Substitutions in a minibinder against a YhcH/YjgK/YiaL family protein

The starting design is a 67-residue minibinder that lays a loop along a strand of its target, a YhcH/YjgK/YiaL family protein from Bacillota, and rests its third helix across the adjoining surface.

Starting design: GKLPPVIILNPKYYLSLDPEEKKEYIKEAMGIPVGPDEPTPEEKKKFDKYIKMLLEFQKKIEEQQAQ

Target: MIYASLNAKKGNYQYPAAINTALEFLAKPETAELPVGRYELDGDNIFVLIQDQTTAPVENKRAESHRNYIDIQYLFTGKEVQGYAPLLPGVTGEEPAGKDNIFYETVENEQFVTLHPGEFTVYFTNDIHRPNCTMDEPVNIHKAVVKIKESLIK

The predicted pose of the binder on its target:
Amino acid sequence: MIYASLNAKKGNYQYPAAINTALEFLAKPETAELPVGRYELDGDNIFVLIQDQTTAPVENKRAESHRNYIDIQYLFTGKEVQGYAPLLPGVTGEEPAGKDNIFYETVENEQFVTLHPGEFTVYFTNDIHRPNCTMDEPVNIHKAVVKIKESLIK
Amino acid sequence: GKLPPVIILNPKYYLSLDPEEKKEYIKEAMGIPVGPDEPTPEEKKKFDKYIKMLLEFQKKIEEQQAQ
């Protein structure tokens, strides 16, 4: 799991190439102007979902992981709380047929991050996450979710 | 009720279309109703900006995957 900001001082580090390219796309001012929709950078291998959401209390949101895709979750406007926990051996969830999602009713040792505009998280397939939360009043958020097929990460 | 249509932009697919198909693709992407109306110059300019941006990144991804 990564929690970081596009506005941070540039460090002497490198993300995997597919993640780095996705972050470059999110950093373009034009990306913030994109309508709600799906934008294919490489078909189903790498695509961007531009979303408008309303945050809700943590208890009203489901924790999830993904089978085959890495999530980059980036906030354009608003304020979003996201839950995180590592997917430990022996932990199981609900696996709806034909879906990339796995859902978890209970999550042990869950940690929470608060995203502000310009900040992002990366969730790998072994990360449990709970998006679109608030610990305060519900607010509208404008966000991107980049889906990267895990096989592209080396 | 029903959710509004989600815009789906696939730049390589768009480029493969003939001129008439391109016009219809632009209309669907820009939320213009089915019918005889054509995109305005402003709508077309926005669409061209989005497509150019996506093509740039699609090319970067292809070059990375070829390495």

In the binder's loop, Ile7 and Leu9 form backbone hydrogen bonds with the target strand carrying Arg38 and Glu40. Binder helix 3 presents Tyr50, Met53, Leu54, Phe57 and Ile61 to a largely hydrophobic patch that includes target Phe25, Leu34, Tyr39 and Leu41.

All structures and binding outcomes here are computed predictions, and none comes from an experiment. Each step is compared with the parent sequence, the best design up to that point, and substitutions always refer to the binder.

1. What does M53L, in helix 3, do to binding? Predicted affinity increases, and the variant becomes the parent sequence. Leucine keeps methionine's contacts with target Phe25, Glu30 and Leu34 and adds Lys28, so its branched, less flexible side chain may fit better. Elsewhere, binder Tyr50 and Gln58 gain hydrogen bonds to the target backbone, while Leu9 loses its bond to target Glu40.

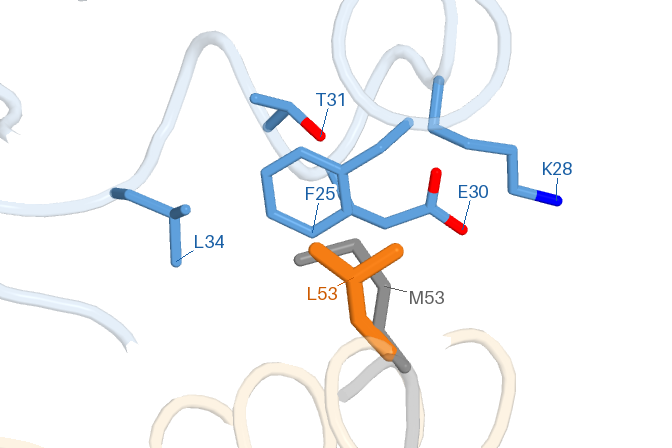
M53L, with the old side chain in gray, the new one in orange, and target Phe25, Lys28, Glu30, Thr31 and Leu34 in blue. Throughout, dashed lines are the polar contacts of just the one model drawn; a bond that most other predictions lack is treated as absent in the text.

2. How does K60H, further along that helix, fare? Computed binding goes down. Lysine forms a salt bridge with target Glu24, whereas the shorter, mostly uncharged histidine only grazes Glu24 and Thr21. The lost charge pair probably accounts for the decline.

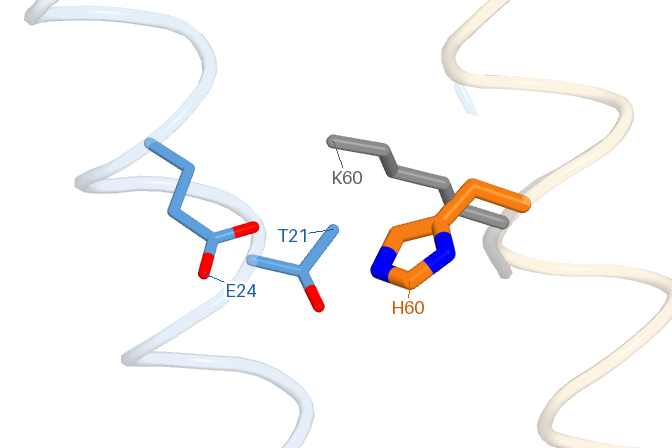
K60H beside target Thr21 and Glu24.

3. What follows when Q58E turns a helix 3 amide into an acid? The substitution is predicted to be neutral and is not kept. Glutamate still touches target Leu41 but cannot donate glutamine's hydrogen bond to the Glu40 backbone. Binder Leu9 regains its own bond to that residue, which may compensate.

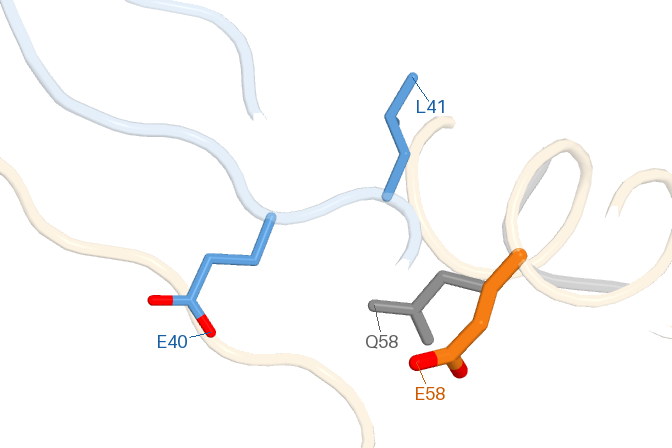
Q58E with target Glu40 and Leu41.

4. What is the effect of L3F/E56R, in the loop and helix 3? Predicted affinity stays about level, so the parent sequence stands. Neither residue at position 3 holds a contact with the target. Arg56 brings a positive charge near target Lys28, which glutamate only brushed, yet the pair shows no clear net cost.

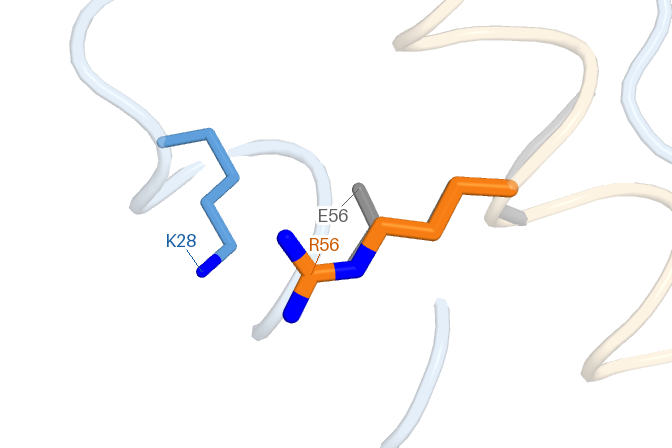
E56R near target Lys28.

5. How does the helix 3 pair K49A/E56W compare? It is predicted to bind more weakly. Alanine gives up lysine's salt bridge with target Glu33 and its contact with Glu30, while Trp56 spreads over target Glu24, Phe25 and Lys28. The lost bridge may outweigh this new packing, or tryptophan may disturb binder Leu54 and Phe57, whose contacts shift.

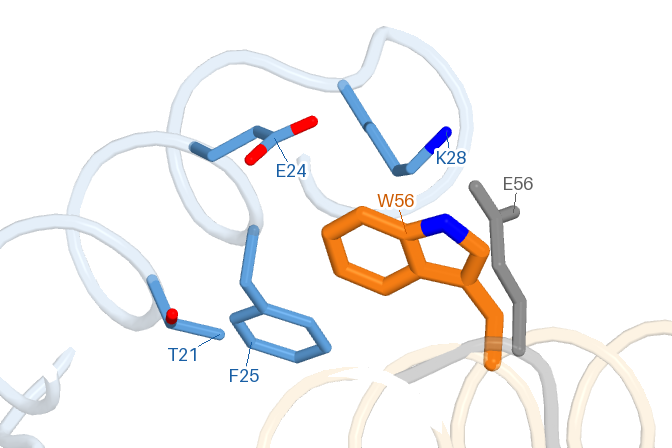
E56W with target Thr21, Glu24, Phe25 and Lys28.

6. What happens when F57M replaces an aromatic ring in helix 3 with a flexible chain? The predicted effect is negative. Methionine still reaches target Phe25 and Lys28 but loses Thr21 and Glu24, and binder Ile61 slips off target Ile46. The broad ring seems to cover this target helix better than a slim hydrophobic chain can.

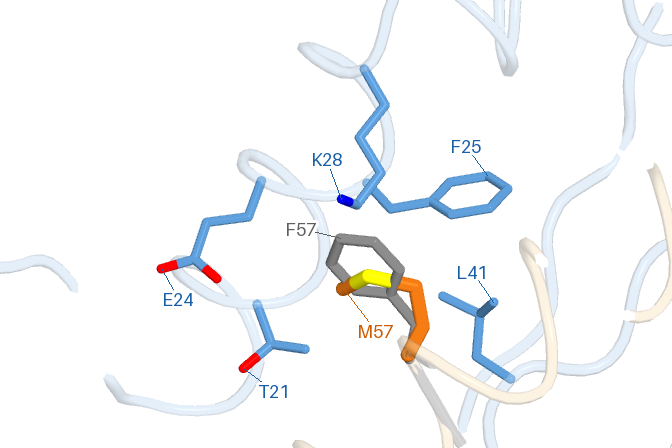
F57M among target Thr21, Glu24, Phe25, Lys28 and Leu41.

7. What does E56Y do, one position earlier? Computed binding is essentially unchanged, and glutamate stays. A glancing approach to target Lys28 gives way to no lasting contact, suggesting that position 56 contributes little in this parent sequence.

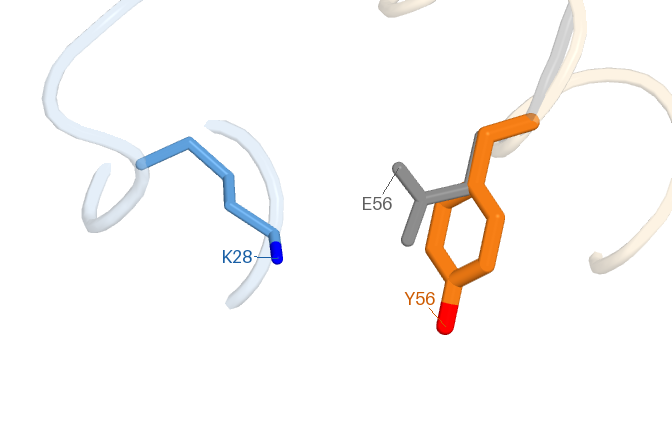
E56Y near target Lys28.

8. How does the design respond to F57D? Predicted affinity decreases sharply. Phenylalanine lies against target Thr21, Glu24, Phe25 and Lys28, but the aspartate variant cannot be placed reliably on the target. A small acid would plausibly remove that packing and put a negative charge near Glu24.

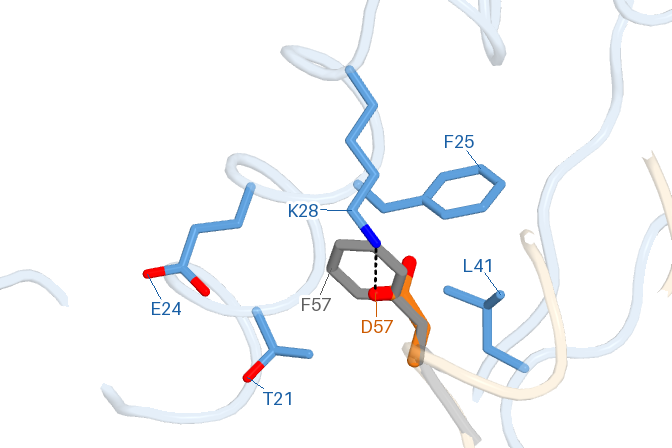
F57D with target Thr21, Glu24, Phe25, Lys28 and Leu41.

9. What comes of enlarging a helix 3 side chain with L54W? The substitution is predicted to be strongly deleterious. Leucine nestles against target Phe25 and Tyr39, while tryptophan yields no dependable model of the complex. Both are hydrophobic, so excess bulk is the likely problem.

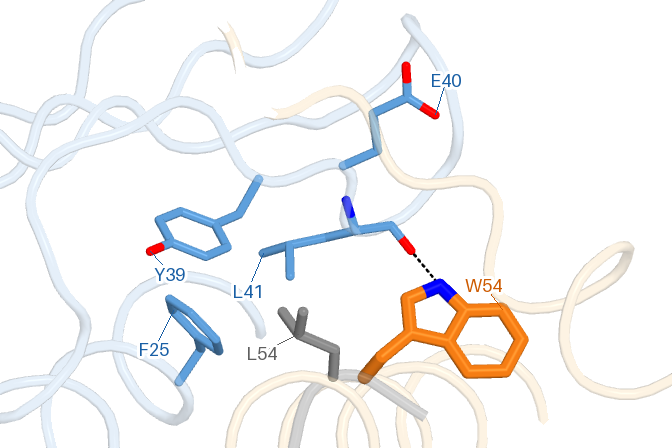
L54W with target Phe25, Tyr39, Glu40 and Leu41.

10. What about P4A/L54E, in the loop and helix 3? Computed binding goes down steeply, leaving the bound arrangement uncertain. Pro4 only skims target Val36, whereas Leu54 sits against the rings of target Phe25 and Tyr39. Burying a charge there is a plausible cause, although the substitutions are not tested apart.

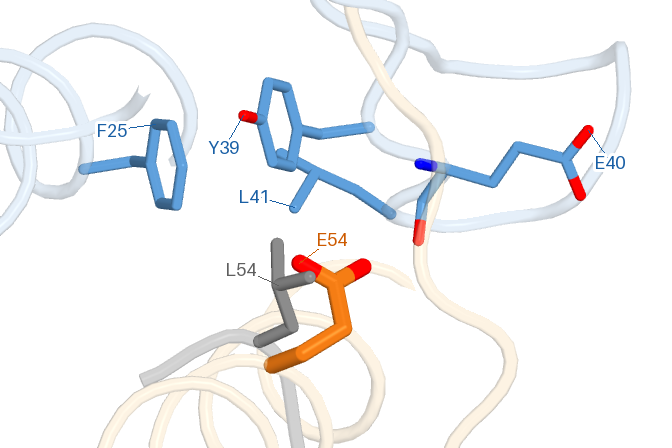
L54E, laid onto the earlier design's pose, with target Phe25, Tyr39, Glu40 and Leu41.

11. How does P5A/Y50F, also spanning the loop and helix 3, turn out? The predicted effect is negligible, and neither substitution is carried forward. Ala5 loses a faint contact with target Val36. Phe50 still covers target Glu33, Leu34 and Pro35 without tyrosine's hydrogen bond to the Glu33 backbone, suggesting that the hydroxyl is dispensable.

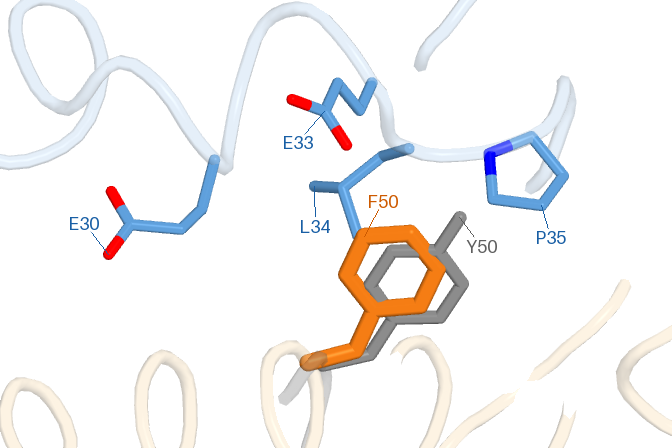
Y50F with target Glu30, Glu33, Leu34 and Pro35.

12. What results from V6L/L53D, a larger loop residue with an acid in helix 3? The variant is predicted to bind far more weakly, and its placement is unreliable. Val6 has no persistent contact in the parent sequence, but Leu53 meets target Phe25, Lys28, Glu30 and Leu34. Aspartate may sacrifice that packing and repel Glu30, though V6L could contribute too.

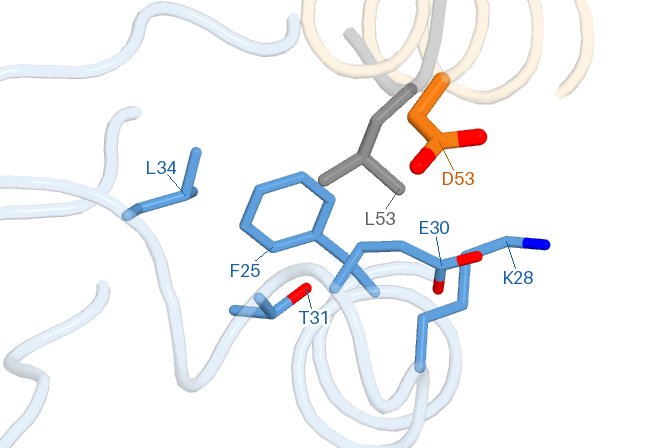
L53D among target Phe25, Lys28, Glu30, Thr31 and Leu34.

13. Where does L9W/F57Q, in the loop and helix 3, leave the design? Predicted affinity decreases greatly, and no trustworthy complex emerges. Tryptophan may crowd the spot where Leu9 bonds to target Arg38 and touches Tyr39, while glutamine removes the ring favored in steps 6 and 8. Either or both could be responsible.

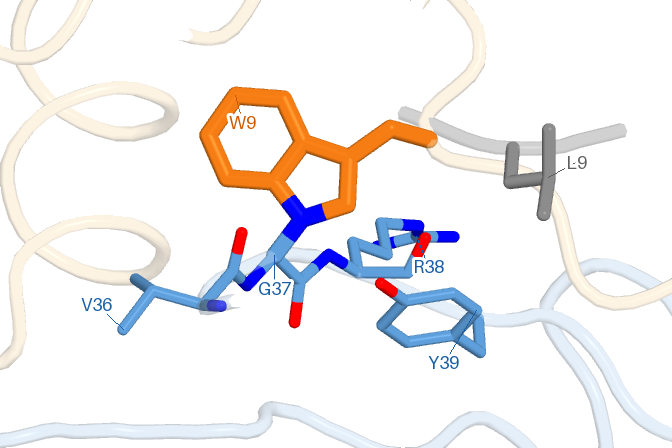
L9W beside target Val36, Gly37, Arg38 and Tyr39.

14. What does P11A, in helix 1, bring? It is predicted to be beneficial and joins M53L in the parent sequence. Neither residue steadily touches the target, but nearby binder Leu9 regains its backbone bond to target Glu40, and binder Asn10 settles against that same residue. Removing proline's rigid ring may let the loop sit better, though the bond also returns in steps 3 and 5 without a net benefit.

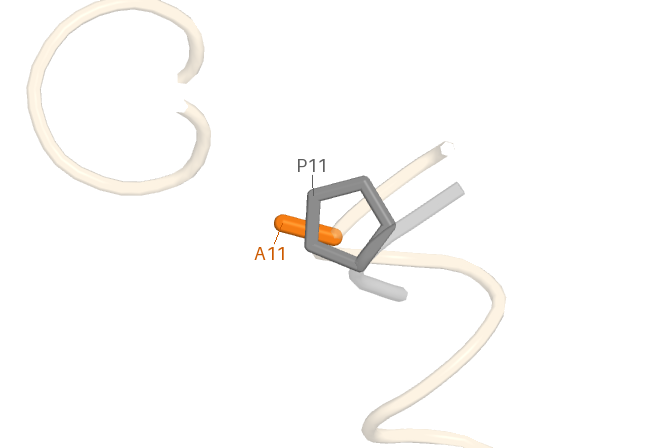
P11A, with no target residue close enough to be drawn.

15. How does I26F/L54M, in helices 2 and 3, perform? Computed binding goes down. Position 26 has no regular target contact either way, while Met54 keeps target Phe25 and Tyr39 and adds Glu40 and Leu41. These contacts do not explain the decline, which might reflect methionine's flexibility or an effect of Phe26 on the binder's fold.

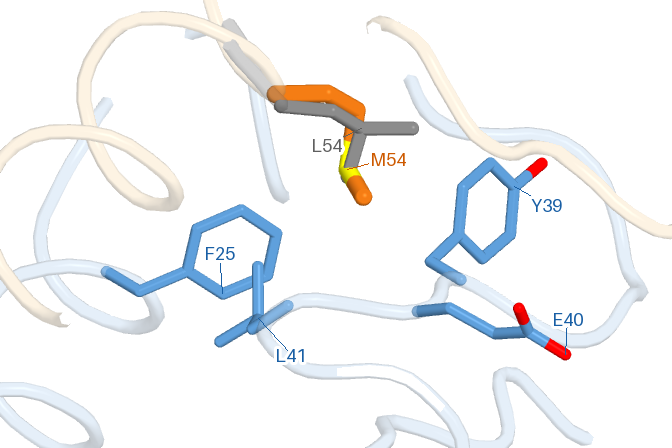
L54M with target Phe25, Tyr39, Glu40 and Leu41.

16. What happens with L53M/Q64E, both in helix 3? The pair is predicted to be deleterious. Met53 loses leucine's contact with target Lys28, and a salt bridge that binder Glu56 now makes with that lysine also disappears. Glu64 preserves the hydrogen bond to target Thr21. Step 1 suggests that the return to methionine explains at least part of the loss.

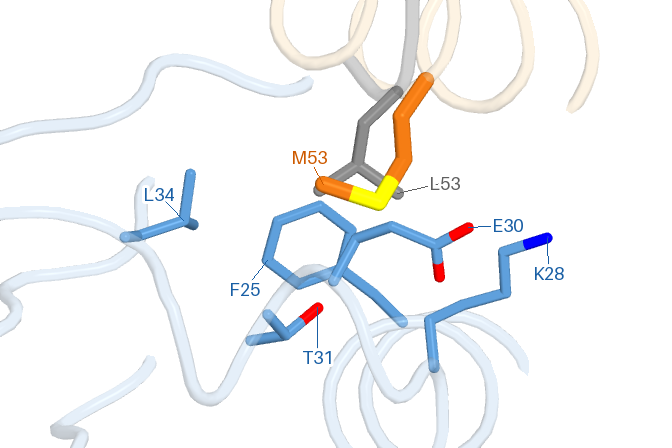
L53M with target Phe25, Lys28, Glu30, Thr31 and Leu34.

17. What if I7S/L53Q puts polar residues in the loop and helix 3? The predicted effect is strongly negative, with no well-defined binding mode. In the parent sequence, Ile7 leans on target Pro35, and Leu53 on a patch including target Phe25 and Leu34. Both substitutions probably weaken hydrophobic packing, in unknown shares.

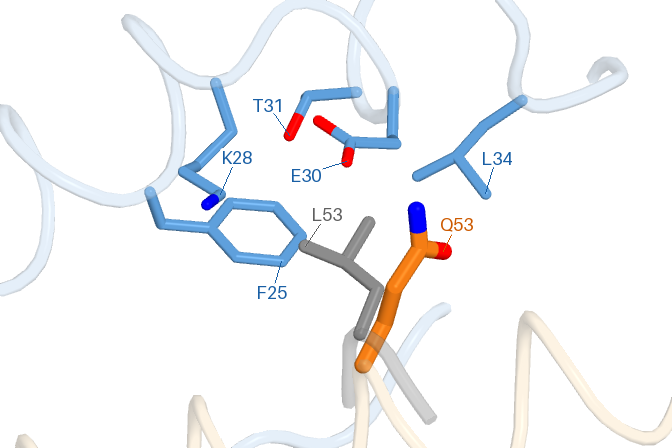
L53Q, laid onto the earlier design's pose, with target Phe25, Lys28, Glu30, Thr31 and Leu34.

18. How does E43Q/Y50W, within helix 3, affect binding? The variant is predicted to bind more tightly, and both substitutions are kept. Position 43 has no stable target contact before or after, and Trp50 rests on target Leu34 and Pro35 as tyrosine did, so the contacts leave the gain unexplained. The larger ring or the removal of a negative charge could be helping.

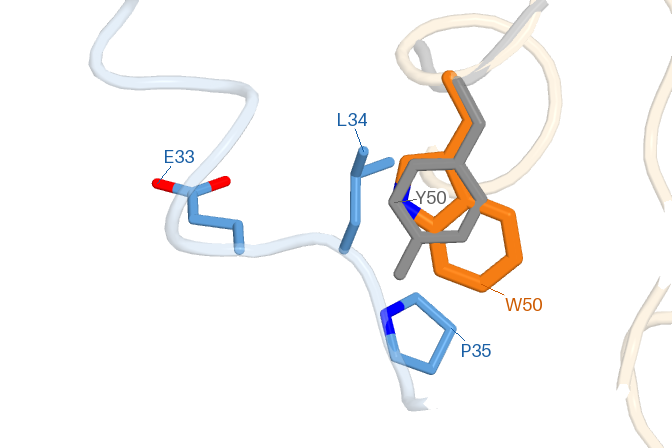
Y50W with target Glu33, Leu34 and Pro35.

The best design overall carries P11A/E43Q/Y50W/M53L. It is predicted to bind far more tightly than the starting design, with a confidently modelled interface.

Final design: GKLPPVIILNAKYYLSLDPEEKKEYIKEAMGIPVGPDEPTPEQKKKFDKWIKLLLEFQKKIEEQQAQ

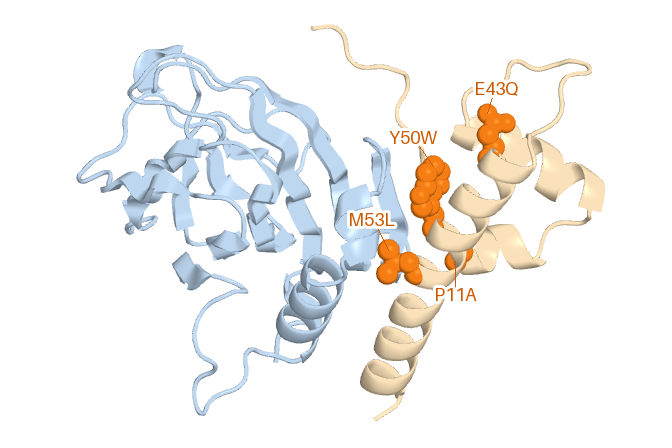
The whole final complex, with the target in pale blue, the binder in pale orange, and side chains that differ from the start as orange spheres.

Against this target, the predictions favor a closely fitting hydrophobic face on binder helix 3. They prefer an aromatic ring at position 50 over target Leu34 and Pro35, leucines at 53 and 54 around target Phe25, and phenylalanine at 57 along the target helix. Binder Ile61, never varied, extends this face toward target Leu41 and Ile46.

At the edges, the favored design keeps binder Lys49 and Lys60 opposite target Glu33 and Glu24. Its loop retains the aliphatic Ile7 and Leu9, paired through their backbones with the target strand, followed by alanine in place of proline at 11. The predictions most disfavor tryptophan at 54 and variants with charged or polar residues at 53, 54 or 57. Extra contacts alone do not ensure higher predicted affinity.